# Side-chain substitutions in a minibinder for a Kurthia STAS domain protein

The target is a STAS domain protein from Kurthia: MAQNLEDQITLLRHEIAQYKSIIKEMSVPLIESSLNNTLLMPLSGHLFQERITQIEAKLFNYLQEHRHVKTVIMDFTGISHKNTIMMSTDELSDALRNLHTTLTVVGIRVVYTGFQPEVIFNFVKSGFNEQLETYPTYRLALEHLYKELHFFTENLKNED

The starting minibinder is: SPTRAEIKKKVEDLFVEALGEVQRRLMGHEEVTLEDLRRMRERAKVEYRRRYGLEIDDLAEEVFEELFAVFVKAWRLLTGQ

Predicted structure:
Amino acid sequence: MAQNLEDQITLLRHEIAQYKSIIKEMSVPLIESSLNNTLLMPLSGHLFQERITQIEAKLFNYLQEHRHVKTVIMDFTGISHKNTIMMSTDELSDALRNLHTTLTVVGIRVVYTGFQPEVIFNFVKSGFNEQLETYPTYRLALEHLYKELHFFTENLKNED
Amino acid sequence: SPTRAEIKKKVEDLFVEALGEVQRRLMGHEEVTLEDLRRMRERAKVEYRRRYGLEIDDLAEEVFEELFAVFVKAWRLLTGQ
């Protein structure tokens, strides 16, 4: 009895250590968009404090090495309500607000896309900042950003 | 009769559905005004009675007011208002 439980605990601890290693190596993709100065960051799966800290570290290391990036699109399409329950709504909102503030202080425009209705409803209930630039989808955000660039290039003159 | 928490859960589900409709309209390049949100609230009250077989008493009305304020804030976030 005790021997079998100890063997099971040992096996489970080994599996947990393997999964922690895999999670540490999983990264949020940082994808160059079709716009030169815009980075796409598609989020998916469960959000928890350690992961948000790692996302921040990866993003900032990238931005330091890629100074041409001026806009980051954080795409939440892969985040459902069930992916947000590992943190309290207040903790998650605070973590995202801190990341947002840190990026805007260094001059990065942050755009959010793909919030599912339950996720955004819960963020608002927690007092999440209402000054965010959002679009329903990544495609609509890109359409807007392209329209901005096209308007400026037309006004500077280059129609062809 | 249902508790405040049970009423709140039901009303939240209705406003989440309404927020999905707001997003669909925005994806279709439709304007969504505050008056549209008020109409969605009234439709949510109709659906509350129909779906749950409940009347909107004083407690339910308080919950609707509370969560409509959240719904309006979510709309402001989605539209950049």

All structures and binding changes here come from computed predictions for each variant, not from measurements.

1. Binder A74, on helix 3, only grazes the target's I120 and V124. Would you expect A74→I to loosen the binder's hold? No, it is predicted to tighten it, and the substitution is kept. Isoleucine rests against target I120, F121 and V124, probably filling hydrophobic space that alanine leaves open. Nearby contacts shift too, with binder L77 and L78 both leaving target I120.

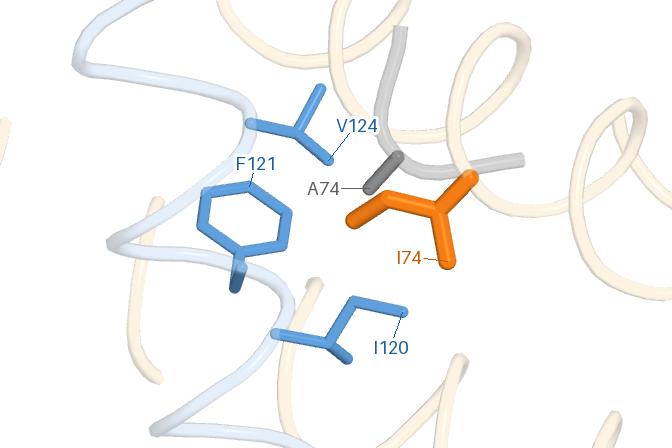
A74→I beside target I120, F121 and V124, with the old side chain in gray, the new one in orange and target residues in blue. The close-ups each come from a single predicted structure, whose polar contacts are dashed; the text goes by what most predictions agree on, which may be fewer bonds.

2. Binder G20, on helix 1, lies at the edge of target P117, while V70, on helix 3, meets target F121, V124 and K125. Does the G20→F + V70→Q variant show enhanced affinity over the best design so far? No, predicted affinity is greatly diminished, and the binder cannot be placed reliably. A polar amide may suit this largely hydrophobic patch poorly, or the new ring may crowd helix 1. The two effects cannot be separated.

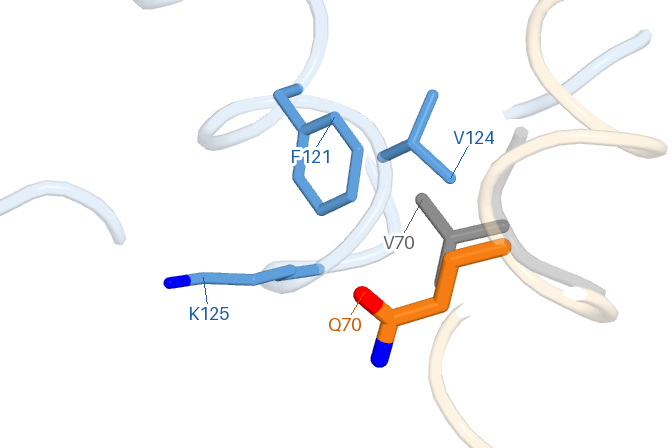
V70→Q with target F121, V124 and K125.

3. On helix 1, binder V16 touches target P117, E118 and F121. Is the binder improved by V16→Y? It appears not; predicted binding hardly changes, so valine stays. Tyrosine meets the same three residues, while binder E12 and Q23 lose some packing. There seems to be room for a ring here, but little to gain from it.

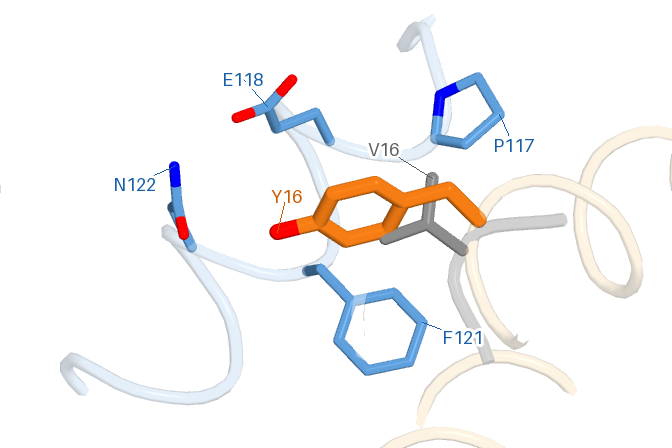
V16→Y with target P117, E118, F121 and N122.

4. Binder L19, also on helix 1, leans on target P117. If L19→H went into the binder, would the complex be more or less stable? Far less stable, according to the prediction. No dependable bound arrangement emerges, so there are no new contacts to inspect. A plausible reason is that histidine's polar ring fits badly where leucine offers the proline a plain hydrocarbon surface.

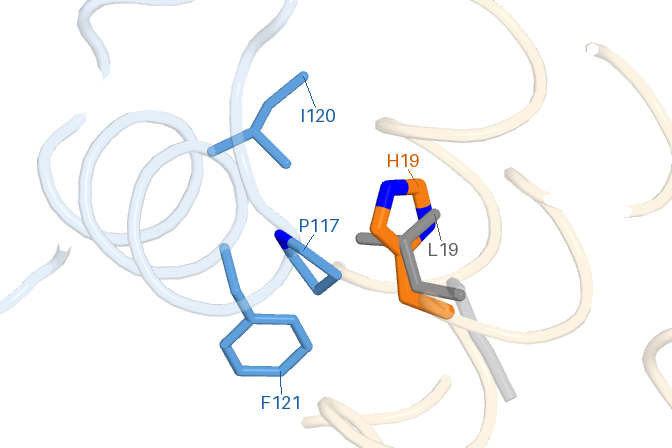
L19→H with target P117, I120 and F121.

5. One turn along, binder Q23 hydrogen-bonds to the backbone of target F115 and touches P117. Would you expect Q23→M to loosen the binder's hold? No, the modelled hold tightens, and this becomes the best design so far. Methionine gives up the hydrogen bond and keeps the P117 contact. Burying an amide means stripping away its water, so a flexible nonpolar side chain may occupy this spot at lower cost.

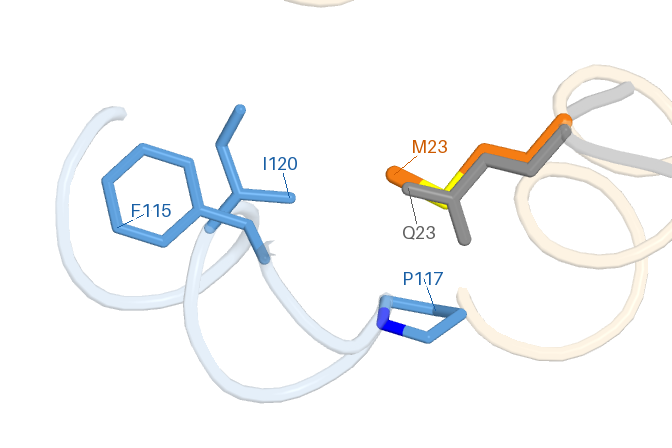
Q23→M with target F115, P117 and I120.

6. Along helix 1, binder F15 lies against target F121, and binder M27 against target T137. Does the F15→R + M27→H variant show enhanced affinity over the best design so far? No, computed affinity falls steeply, and the binder's position becomes uncertain. Replacing an aromatic partner of F121 with a charged side chain is a likely cost, though the histidine could contribute as well.

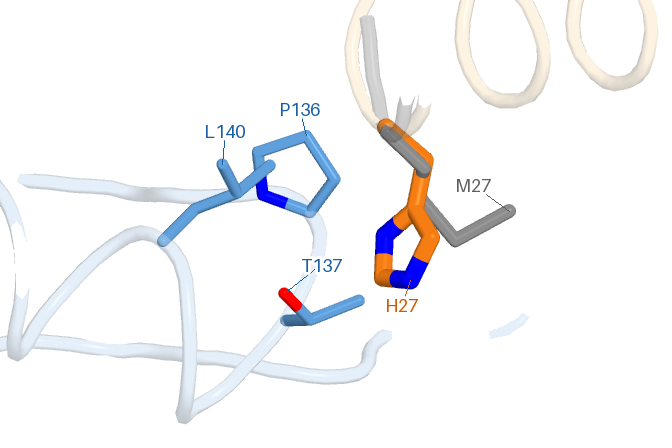
M27→H, with the variant laid onto the earlier design's pose, beside target P136, T137 and L140.

7. Binder I74 sits among target I120, F121 and V124. Is the binder improved by I74→A? It appears not; predicted binding worsens, and isoleucine stays. Alanine manages only a glancing contact with V124. Binder L19 and L77 pick up contacts with target I120, but these apparently do not compensate. This mirrors round 1 and supports the idea that the patch needs a substantial hydrophobic side chain to cover it.

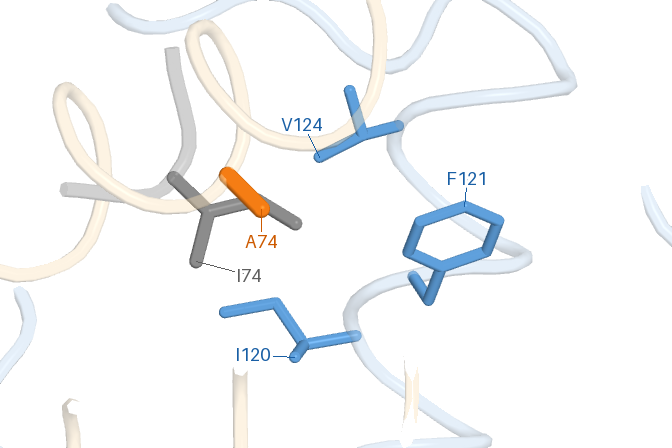
I74→A with target I120, F121 and V124.

8. Binder G20 just brushes target P117, while the binder's loop residue H29 touches target L140 and hydrogen-bonds to E143. If G20→F + H29→F went in, would the complex be more or less stable? Much less stable, the prediction says. Yet F20 rests on P117, and F29 meets target R139, L140 and E143, so the new contacts do not explain the drop. The lost hydrogen bond may matter. G20→F also features in round 2, but is never tested alone.

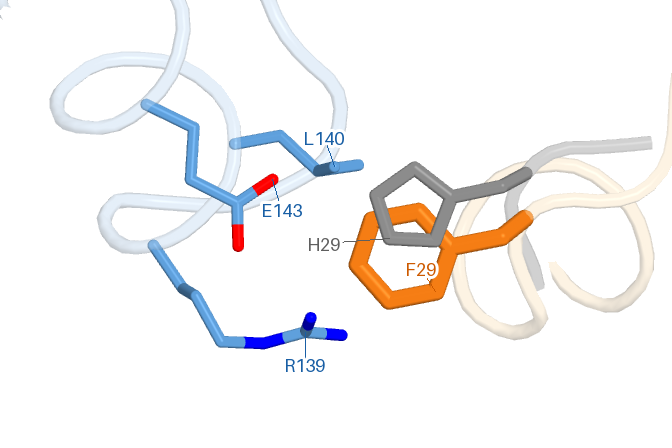
H29→F with target R139, L140 and E143.

9. Binder M27, near the end of helix 1, touches target T137, and binder L77, on helix 3, touches target L132. Would you expect M27→A + L77→H to loosen the hold? No, the predicted hold is tighter, and both substitutions carry forward. The backbone of A27 hydrogen-bonds to target R139, while H77 keeps the L132 contact and adds a hydrogen bond to that residue's backbone. Binder M23 also reaches target P136. Either substitution, or both, could be responsible.

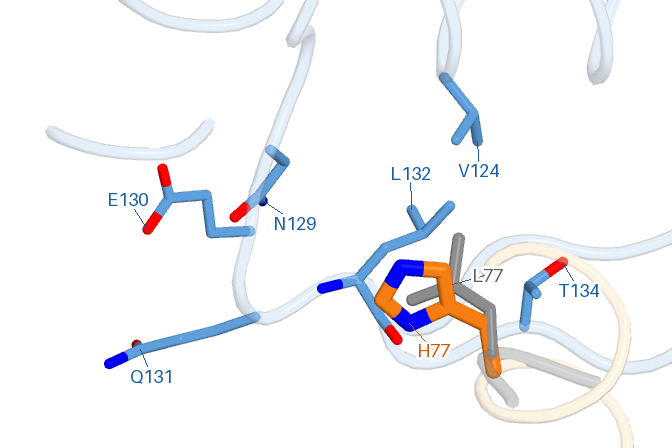
L77→H with target V124, N129, E130, Q131, L132 and T134.

10. Binder G28 has no lasting contact with the target, whereas its neighbour H29 hydrogen-bonds to target R139 and E143 and touches L140. Does the G28→R + H29→Y variant show enhanced affinity over the best design so far? No, predicted affinity is comparable, and neither is kept. R28 finds no steady partner either. Y29 lies against all three target residues and still bonds to E143, suggesting that another polar ring can stand in for histidine.

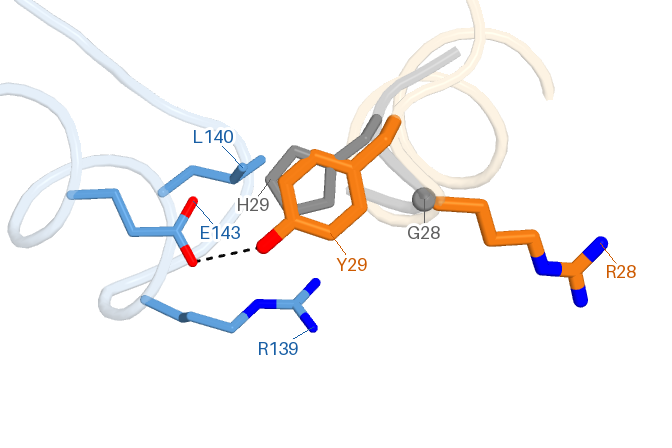
G28→R + H29→Y with target R139, L140 and E143.

11. Binder K8, on helix 1, scarcely reaches target K125, while L78, on helix 3, lies across target T134, Y135 and P136. Is the binder improved by K8→G + L78→Y? It appears not; computed binding stays about level, and the pair is set aside. G8 has no steady contact, and Y78 keeps leucine's partners while adding target I120. Losses elsewhere, including the bond from binder A27 to target R139, may offset that gain.

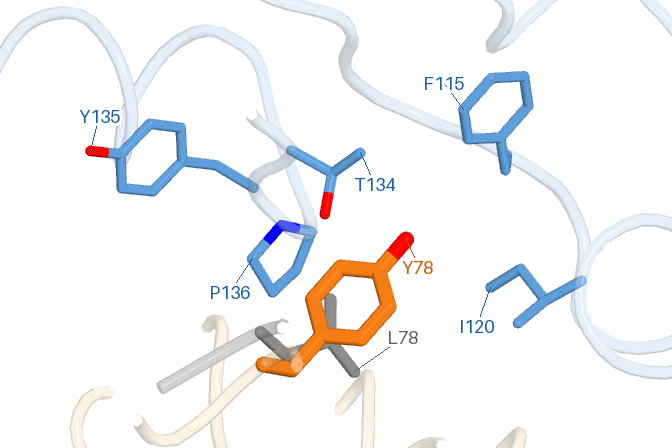
L78→Y with target F115, I120, T134, Y135 and P136.

12. Binder A27 hydrogen-bonds through its backbone to target R139. With A27→F in place, would the complex be more or less stable? It is predicted to be far less stable. The ring meets target P136, but binder M23 and L26 both lose that proline, and the hydrogen bonds from binder positions 27 and 29 to R139 disappear. The rigid, bulky ring probably pushes its neighbours out of place.

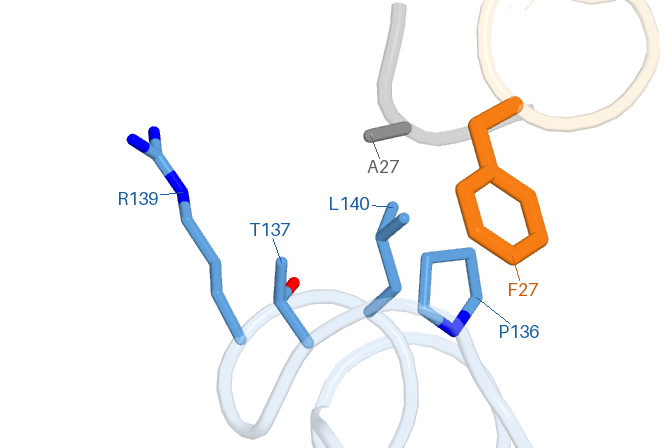
A27→F with target P136, T137, R139 and L140.

13. The best design so far still has A27 and its backbone bond to target R139. Would you expect A27→E to loosen the hold? No, the modelled hold is essentially unchanged, and alanine stays. Glutamate touches target T137, although the backbone bond goes and binder M23 leaves target P136. Position 27 therefore need not be tiny. A flexible, charged side chain may simply be easier to accommodate here than a ring.

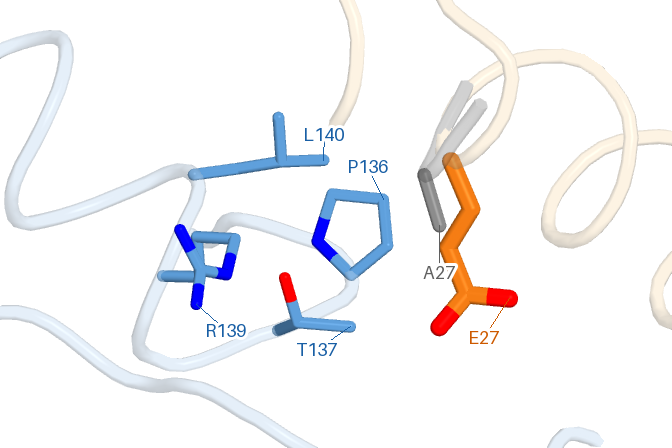
A27→E with target P136, T137, R139 and L140.

14. On helix 3, binder L67 touches target F121, while binder H77 contacts target L132 and bonds to its backbone. Does the L67→F + H77→L variant show enhanced affinity over the best design so far? No, computed affinity is comparable, so the design stays as it is. F67 adds a contact with target K125, and L77 touches L132 without the hydrogen bond. Either that bond is worth little or the phenylalanine makes up for it.

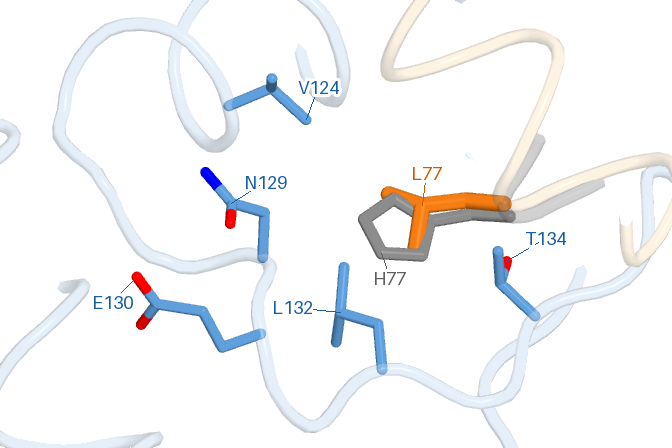
H77→L with target V124, N129, E130, L132 and T134.

15. Binder A27 and H77 hydrogen-bond to target R139 and L132, respectively. Is the binder improved by A27→L + H77→K? It appears not; predicted binding worsens sharply. L27 touches target T137, while K77 leaves L132 to meet target V124 and E130 and bond to the backbones of N129 and E130. Binder M23 loses target P136, and binder H29 loses its bond to target E143. The new bonds apparently fail to cover these losses, though neither substitution can be singled out.

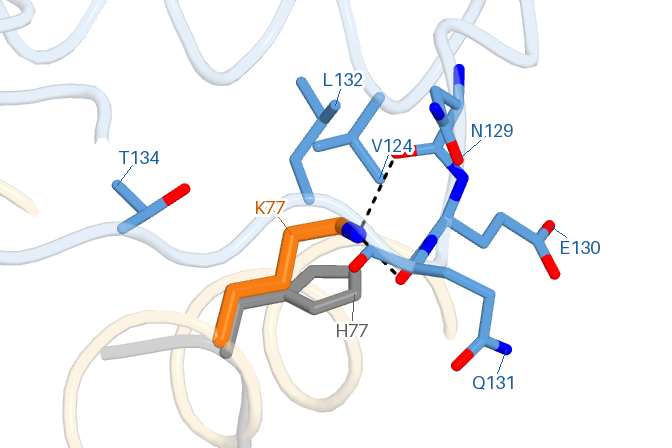
H77→K with target V124, N129, E130, Q131, L132 and T134.

16. Binder F71, on helix 3, makes only faint contact with target F121. If F71→L went in, would the complex be more or less stable? Less stable, by prediction. Leucine's contact is just as faint, so the immediate surroundings offer no explanation. Farther off, binder M23 loses target P136, and binder A27 and H29 lose their bonds to target R139. Perhaps F71 helps hold the binder's helices in position.

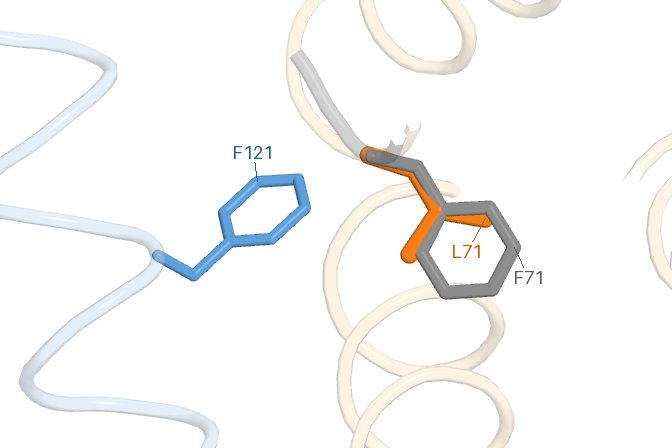
F71→L with target F121.

17. Binder H77 bonds to the backbone of target L132, and binder L78 covers target T134, Y135 and P136. Would you expect H77→N + L78→D to loosen the hold? Yes, the predicted hold loosens greatly. Both new residues hydrogen-bond to T134, and N77 still touches L132, but the bond to L132 and leucine's packing are gone. Placing a carboxylate on a surface that accepts leucine or tyrosine is probably costly, although the asparagine may share the blame.

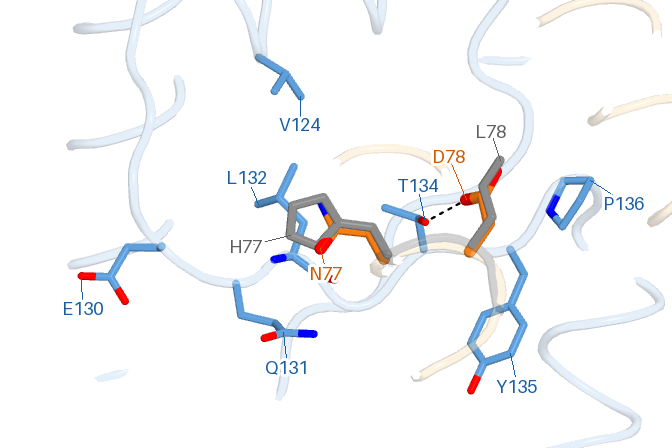
H77→N + L78→D with nearby target residues, including L132, T134, Y135 and P136.

The best design overall is the one from round 9, which carries Q23→M + M27→A + A74→I + L77→H. It is predicted to bind far better than the start, with a confidently modelled interface.

Its sequence is: SPTRAEIKKKVEDLFVEALGEVMRRLAGHEEVTLEDLRRMRERAKVEYRRRYGLEIDDLAEEVFEELFAVFVKIWRHLTGQ

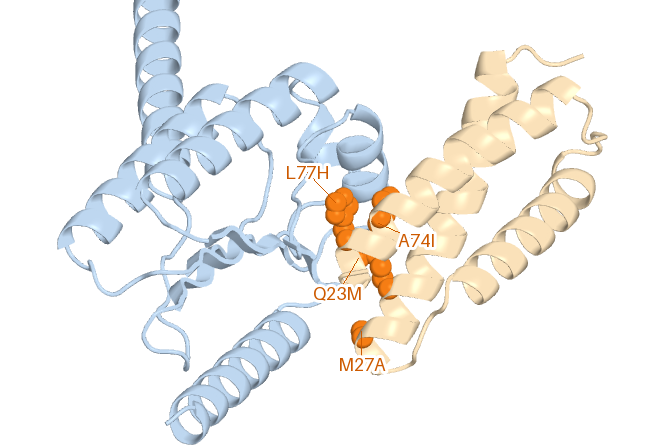
The whole final complex, with the target in pale blue, the binder in pale orange and the side chains that differ from the start as orange spheres.

What does this target want from a binder? Above all, the predictions favor hydrophobic cover for target P117, I120, F121 and V124. Binder F15, V16, L19 and M23 supply it from helix 1, and L67, V70 and I74 from helix 3, with a salt bridge from binder E12 to target K125 alongside. The clearest preferences come from single substitutions in the binder: isoleucine over alanine at 74, methionine over glutamine at 23, leucine over histidine at 19, and phenylalanine over leucine at 71, even though that last position hardly meets the target.

Along the target's stretch from L132 to E143, the predictions favor a mix of packing and hydrogen bonds. Alanine or glutamate suits binder position 27. Paired substitutions suggest, less firmly, a hydrogen-bonding ring such as histidine or tyrosine at 29, histidine or leucine at 77 against target L132, and leucine or tyrosine at 78.

The plainest things to avoid in the binder are histidine at 19 and phenylalanine at 27. The predictions also disfavor variants with polar or charged replacements at 15, 70 or 78, phenylalanine at 20, or lysine at 77, though each of those comes with a second substitution that could account for the loss.